The surface that the binder covered was a largely greasy patch edged with acidic side chains, on a protein containing a late embryogenesis abundant LEA-2 subgroup domain, from *Parvicella tangerina*. The binder was a nanobody, a single antibody domain that grips mainly through three loops, CDR1 to CDR3. Every structure and effect described here was computed, not measured: each reported effect rests on an interface score from a structure prediction model. Residues are numbered sequentially along each chain.

Target sequence: MKTGVKIGTAVAGTGFSLGLFGLWFSNQIDYQPISIQVHTISATAINFKVVFSVENPTQFNVKVSKQFYEIFIAGHLVSKASAEQSFRVMKRGTSTLLVDLQIKFDDIKEKIPAFNGVDMMLLNDLQVTVSGKLSAKIGVLPVFPIPIRSYFTIGDLL

Starting nanobody: QVQLVESGGGLVQAGGSLRLSCVVSGSVSSFAPFGWYRQAPGKQRELVAAIIVEDLTSYVDSVKGRFTISKDNAKKTVYLQMNSLKPEDTADYFCNLYRRRGGILNVWGQGTQVTVSS

In the starting model, the target's Phe105, Ile108 and Phe115 formed a hydrophobic pocket around the binder's Leu56, in CDR2. The target's Met120, Met121, Leu123 and Leu158 lay beneath the binder's Pro33, Ala50, Ile52 and Tyr98. At the acidic edge, near the target's Asp125 and Asp156, sat two CDR3 arginines, Arg100 and Arg101. Each mutant below is compared with the parent sequence, the best design up to that point.

### Mutant 1: Arg101→Ala

Arg101→Ala, predicted effect: unfavorable for binding. In the parent sequence, this CDR3 arginine packed against the target's Val38, Asp156, Leu157 and Leu158. Its side chain hydrogen-bonded to the backbone of Leu157, and its own backbone paired with that of Gly155. The mutant's placement was not modelled reliably, so its new contacts are unknown. Alanine's short, nonpolar side chain cannot form the arginine's hydrogen bond, which probably contributed to the loss. The parent sequence was kept.

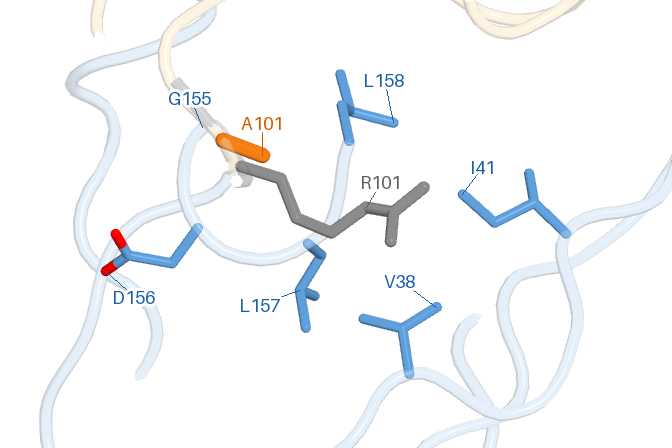
Arg101→Ala, with the old side chain in gray, the new one in orange and target residues, including Val38, Asp156, Leu157 and Leu158, in blue. Dashes in these pictures mark polar contacts in a single prediction; the description keeps to bonds found in a majority of the models.

### Mutant 2: Arg100→Pro

The Arg100→Pro variant was predicted to lose affinity for the target, and by a wide margin. The neighboring CDR3 arginine had formed a salt bridge with the target's Asp125, hydrogen-bonded to Thr153 and packed on Asn124 and Gly155. No dependable arrangement emerged for the proline. Proline carries no charge, so the salt bridge could not survive, a likely part of the large loss. Arg100 stayed.

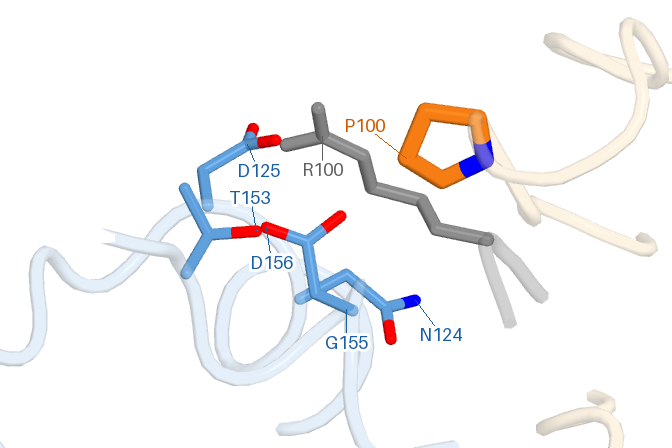
Arg100→Pro beside the target's Asn124, Asp125, Thr153, Gly155 and Asp156.

### Mutant 3: Ala50→Val/Ser58→Gln/Arg100→Asp

Ala50→Val/Ser58→Gln/Arg100→Asp was predicted to weaken binding severely. In the parent sequence, Ala50 in CDR2 packed on the target's Met120, the Ser58 side chain hydrogen-bonded to the backbone of Gly117, and Arg100 made its salt bridge with Asp125. The mutant's own contacts could not be read with confidence. Aspartate would place a negative charge near acidic target residues, a plausible source of repulsion, but the three substitutions were not separated. None was carried forward.

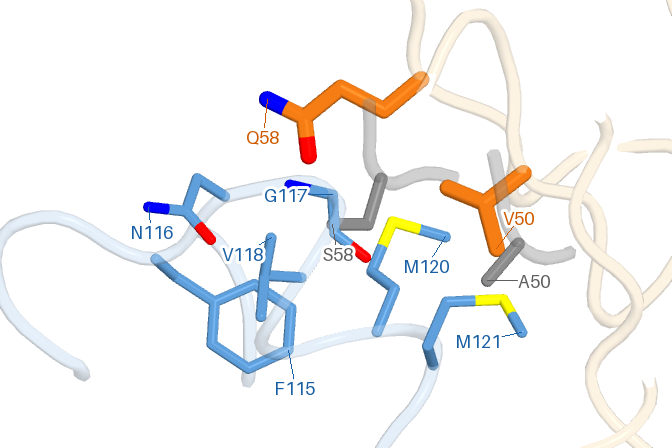
Ser58→Gln and Ala50→Val near the target's Gly117, Met120 and Met121.

### Mutant 4: Ile52→Val/Leu56→Ile

If Ile52→Val/Leu56→Ile went ahead, the parent sequence was expected to be the better binder of the target. Both positions lie in CDR2. Ile52 packed on the target's Leu123 and Leu158, while Leu56 filled the pocket of Phe105, Ile108, Lys109 and Phe115. How the replacements sat was left unresolved. Both are still hydrophobic, so lost greasiness is not the explanation; a poorer fit in shape is possible. The parent sequence remained unchanged.

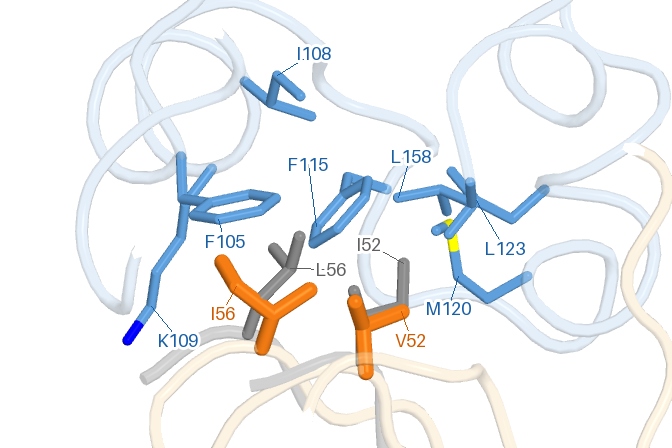
Leu56→Ile and Ile52→Val, with the target's Phe105, Ile108, Phe115, Leu123 and Leu158 among the residues drawn.

### Mutant 5: Ser58→Ala/Tyr98→Val/Arg100→Leu

The predicted affinity of the Ser58→Ala/Tyr98→Val/Arg100→Leu variant for the target decreased. Ser58 had hydrogen-bonded to the backbone of the target's Gly117, Tyr98 in CDR3 had packed on Met121, and Arg100 had bridged to Asp125. The model gave no trustworthy view of the new interface. All three replacements are nonpolar and cannot make the side-chain polar contacts of Ser58 and Arg100, which may account for the drop, though not for how it divides among them. All three were dropped.

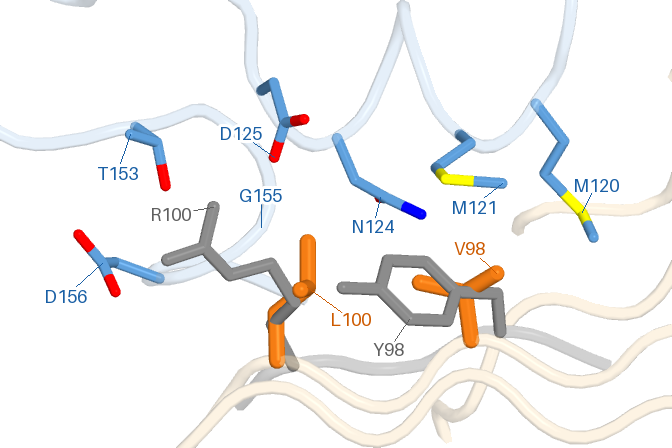
Arg100→Leu and Tyr98→Val near the target's Met121, Asn124, Asp125, Thr153 and Gly155.

### Mutant 6: Phe34→Tyr/Leu56→Glu/Tyr98→Met

With Phe34→Tyr/Leu56→Glu/Tyr98→Met, the binder was predicted to hold the target far less firmly. Phe34, in CDR1, had only a slight contact with the target's Met120; Leu56 occupied the hydrophobic pocket, and Tyr98 lay on Met121. The altered contacts could not be established. Glutamate is charged and would sit poorly among Phe105, Ile108 and Phe115, a probable contributor even with Lys109 close by. The parent sequence was still the starting design.

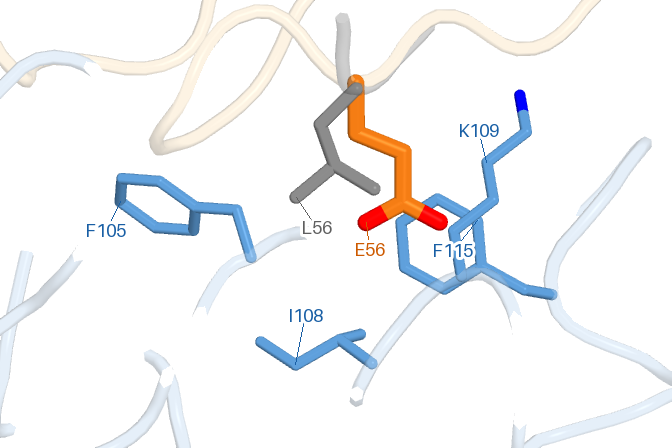
Leu56→Glu, laid onto the earlier design's pose, beside the target's Phe105, Ile108, Lys109 and Phe115.

### Mutant 7: Phe31→Asn/Arg99→Gln

Phe31→Asn/Arg99→Gln, predicted effect: favorable for binding. Phe31, in CDR1, had packed on the target's Ile41 and Ser42; Asn31 kept only Ile41. Arg99, in CDR3, had a marginal contact with Leu158, and Gln99 had no lasting one. The binder also shifted on the surface: Pro33 moved from Met120 to Met121, and Leu47 gained Asp119 and Met121, while Tyr37 lost its hydrogen bond to Asp119. The direct contacts do not explain the gain; the shift may matter more. Both substitutions entered the new parent sequence, where Arg100 now bridged to Asp156 and Tyr98 hydrogen-bonded to Asp125.

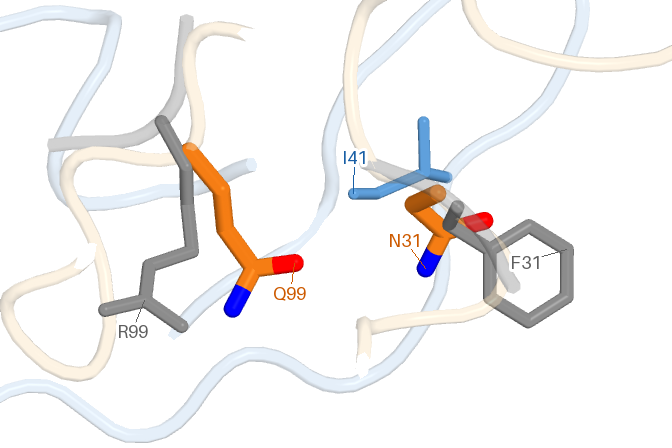
Phe31→Asn and Arg99→Gln near the target's Ile41, with the old binder laid onto the new pose.

### Mutant 8: Ser29→Ala/Asn96→Asp

The Ser29→Ala/Asn96→Asp variant was predicted to lose a great deal of affinity for the target. Ser29, in CDR1, had made only a light contact with the target's Leu158, and Asn96, in CDR3, a similarly light one with Met121. The model offered no reliable new contacts, and such minor old ones do not explain so large a loss. Both residues reverted.

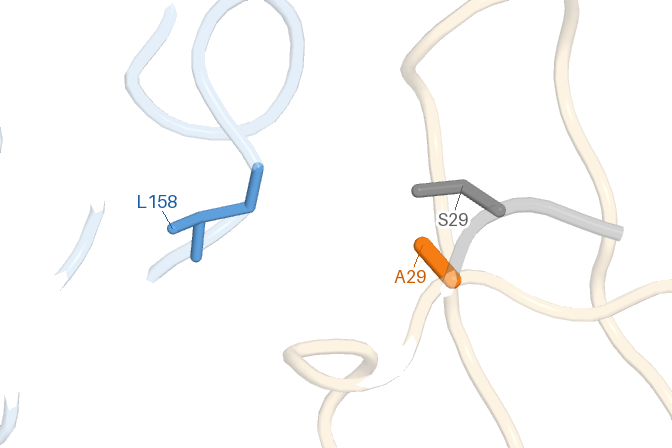
Ser29→Ala near the target's Leu158.

### Mutant 9: Arg100→Lys

Arg100→Lys was predicted to weaken binding. Lysine kept the hydrogen bond to the target's Thr153 and the packing on Gly155, but lost the salt bridge with Asp156. The pose moved as well: Pro33 lost Met121 and Leu158, while Tyr37 regained its hydrogen bond to Asp119. Since both side chains are positively charged, the loss probably reflects the missing salt bridge and the shifted pose rather than a change of charge. Arg100 was retained.

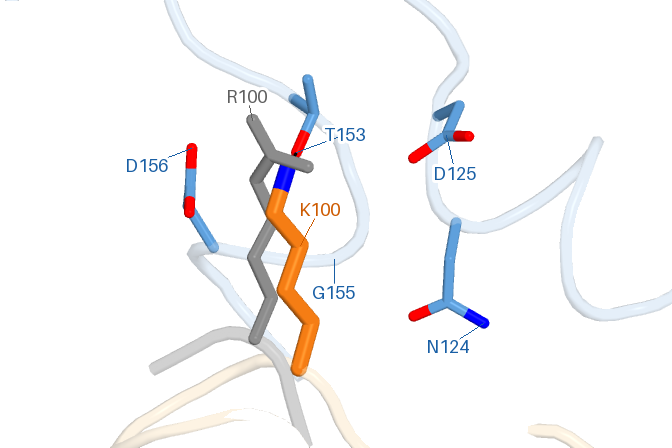
Arg100→Lys beside the target's Asn124, Asp125, Thr153, Gly155 and Asp156.

### Mutant 10: Glu54→Ala/Leu56→Ile

If Glu54→Ala/Leu56→Ile went ahead, the parent sequence was predicted to be much the better binder of the target. Glu54, in CDR2, had just grazed the target's Ala43. Leu56 was more engaged, packing on Ala43, Phe105 and Met120. Where the new side chains settled was uncertain. Isoleucine is as greasy as leucine but branches differently, so a worse fit is again possible; the pair was not split. Neither substitution was kept.

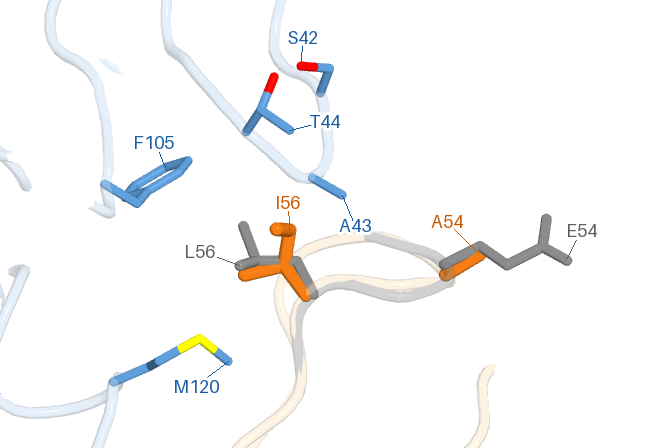
Leu56→Ile and Glu54→Ala, laid onto the earlier design's pose, near the target's Ala43, Phe105 and Met120.

### Mutant 11: Ile52→Thr/Tyr98→Trp/Arg100→Lys

The predicted affinity of the Ile52→Thr/Tyr98→Trp/Arg100→Lys variant for the target decreased sharply. Ile52 had packed on the target's Met120 and Leu158, Tyr98 had packed on Asn124 and Asp125 with a hydrogen bond to Asp125, and Arg100 had bridged to Asp156. The mutant's interface stayed undefined. Threonine is more polar than isoleucine and so less suited to Met120 and Leu158, one possible cause among three. The parent sequence stood.

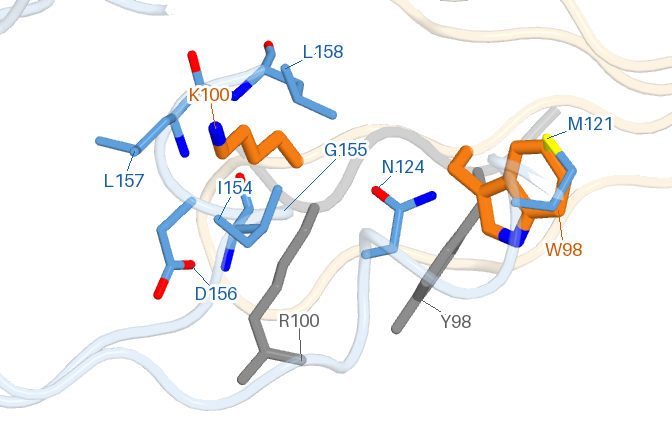
Arg100→Lys and Tyr98→Trp, laid onto the earlier design's pose, near the target's Met121, Asn124, Asp125 and Asp156.

### Mutant 12: Tyr98→Lys

With Tyr98→Lys, the binder was predicted to hold the target more firmly. The tyrosine's contacts with the target's Asn124 and Asp125, including the hydrogen bond, gave way to packing on Met121. Nearby, Asn31 gained Leu158 and Pro33 gained Asn124. A positive charge may suit this acidic edge, although no salt bridge was modelled for Lys98. The substitution joined Asn31 and Gln99 in the parent sequence.

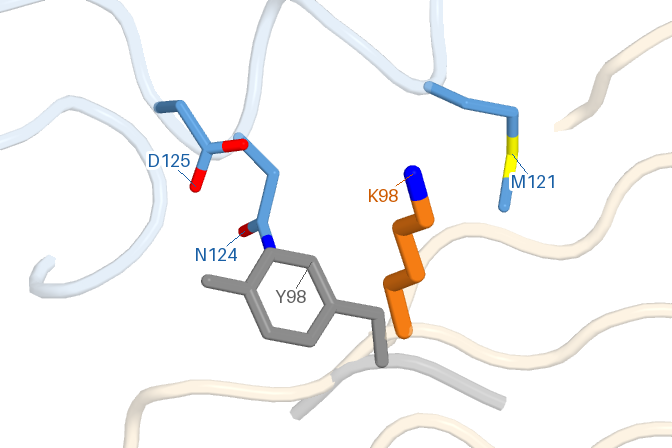
Tyr98→Lys near the target's Met121, Asn124 and Asp125.

### Mutant 13: Pro33→Ser/Leu56→Ile

Pro33→Ser/Leu56→Ile, predicted effect: strongly unfavorable for binding. Pro33, in CDR1, had packed on the target's Met121, Asn124 and Leu158, and Leu56 on Ala43, Phe105 and Met120. No firm contacts could be assigned to the mutant. Serine is smaller and more polar than proline, so it probably covers Met121 and Leu158 less well, but Leu56→Ile may share the blame. Both positions reverted.

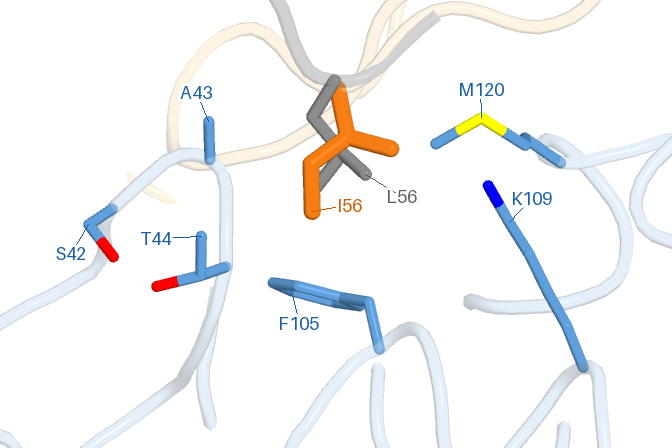
Leu56→Ile, laid onto the earlier design's pose, near the target's Ala43, Phe105, Lys109 and Met120.

### Mutant 14: Arg100→Lys

The Arg100→Lys variant was predicted to keep roughly the affinity of the parent sequence. This time, with Lys98 present, lysine preserved both the hydrogen bond to the target's Thr153 and the salt bridge with Asp156. It gave up packing on Asn124 and Thr153 but gained some on Asp156. Retaining the positive charge and its partner plausibly explains the even result. Arg100 nevertheless stayed in the parent sequence.

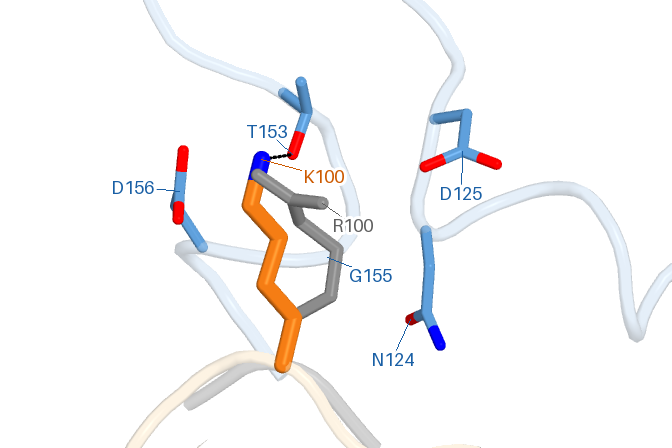
Arg100→Lys, with the target's Asn124, Thr153, Gly155 and Asp156 among the residues drawn.

### Mutant 15: Ile52→Val/Leu56→Phe/Arg100→Lys

Ile52→Val/Leu56→Phe/Arg100→Lys was predicted to improve binding. Val52 kept the target's Met120 and Leu158. Phe56 kept Phe105 and Met120, left Ala43, and added Ile108, Lys109 and Phe115. Lys100 held its hydrogen bond to Thr153 and its salt bridge with Asp156. The larger aromatic ring probably helped by filling the pocket more fully, but the three substitutions were not separated. All three were carried forward.

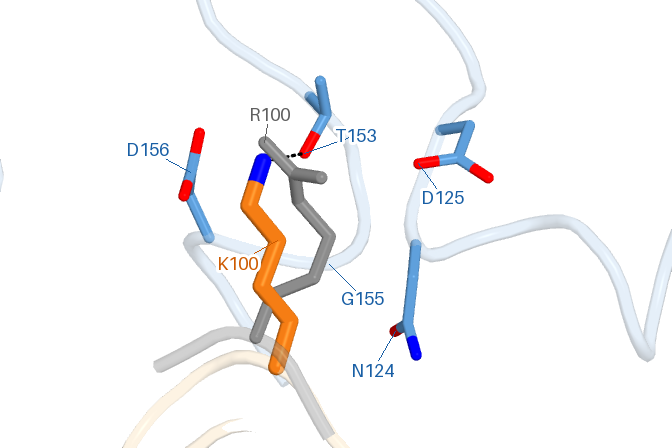
Arg100→Lys, with the target's Asn124, Asp125, Thr153, Gly155 and Asp156 drawn.

### The final design

This last mutant was the overall best, and was predicted to bind far better than the starting nanobody. It carried Phe31→Asn, Ile52→Val, Leu56→Phe, Tyr98→Lys, Arg99→Gln and Arg100→Lys.

Final nanobody: QVQLVESGGGLVQAGGSLRLSCVVSGSVSSNAPFGWYRQAPGKQRELVAAIVVEDFTSYVDSVKGRFTISKDNAKKTVYLQMNSLKPEDTADYFCNLKQKRGGILNVWGQGTQVTVSS

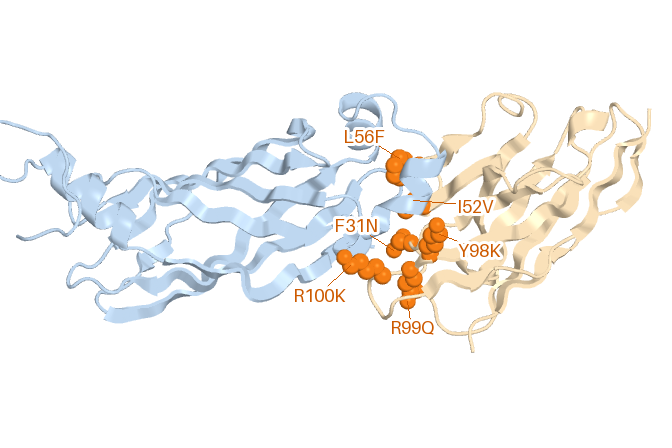
The whole final complex, with the target in pale blue, the binder in pale orange and the side chains that differ from the start as orange spheres.

### What this target wants from a binder

The predictions favored a greasy center with a positively charged edge. Position 56 faced the target's pocket of Phe105, Ile108 and Phe115, and a large aromatic side chain appeared to suit it best. Isoleucine there lost in all three of its mutants and glutamate in its one, though always with partners. Position 52 favored a compact hydrophobic residue against Met120 and Leu158: valine featured in one losing and one winning combination, and threonine only in a losing one. Proline at 33 was worth keeping over the same greasy ground.

At the acidic edge, position 100 needed a positive charge within reach of Asp156 and Thr153. Arginine served well, and lysine matched it only once Lys98 was present. Proline was strongly disfavored, as were the combinations containing aspartate or leucine. Arg101 was best left alone, and lysine was the favored choice at 98. Ser58, whose side chain reached the backbone of Gly117, was also best kept, though its replacements were tried only in company.

Asparagine at 31 and glutamine at 99 were favored as a pair, with no way to divide the credit. Residues with slight contacts were not automatically safe to change, as the Ser29 and Asn96 pair showed. Above all, the predictions advise against placing negative charge at the acidic edge or in the greasy pocket, and against giving up the arginine contacts in CDR3.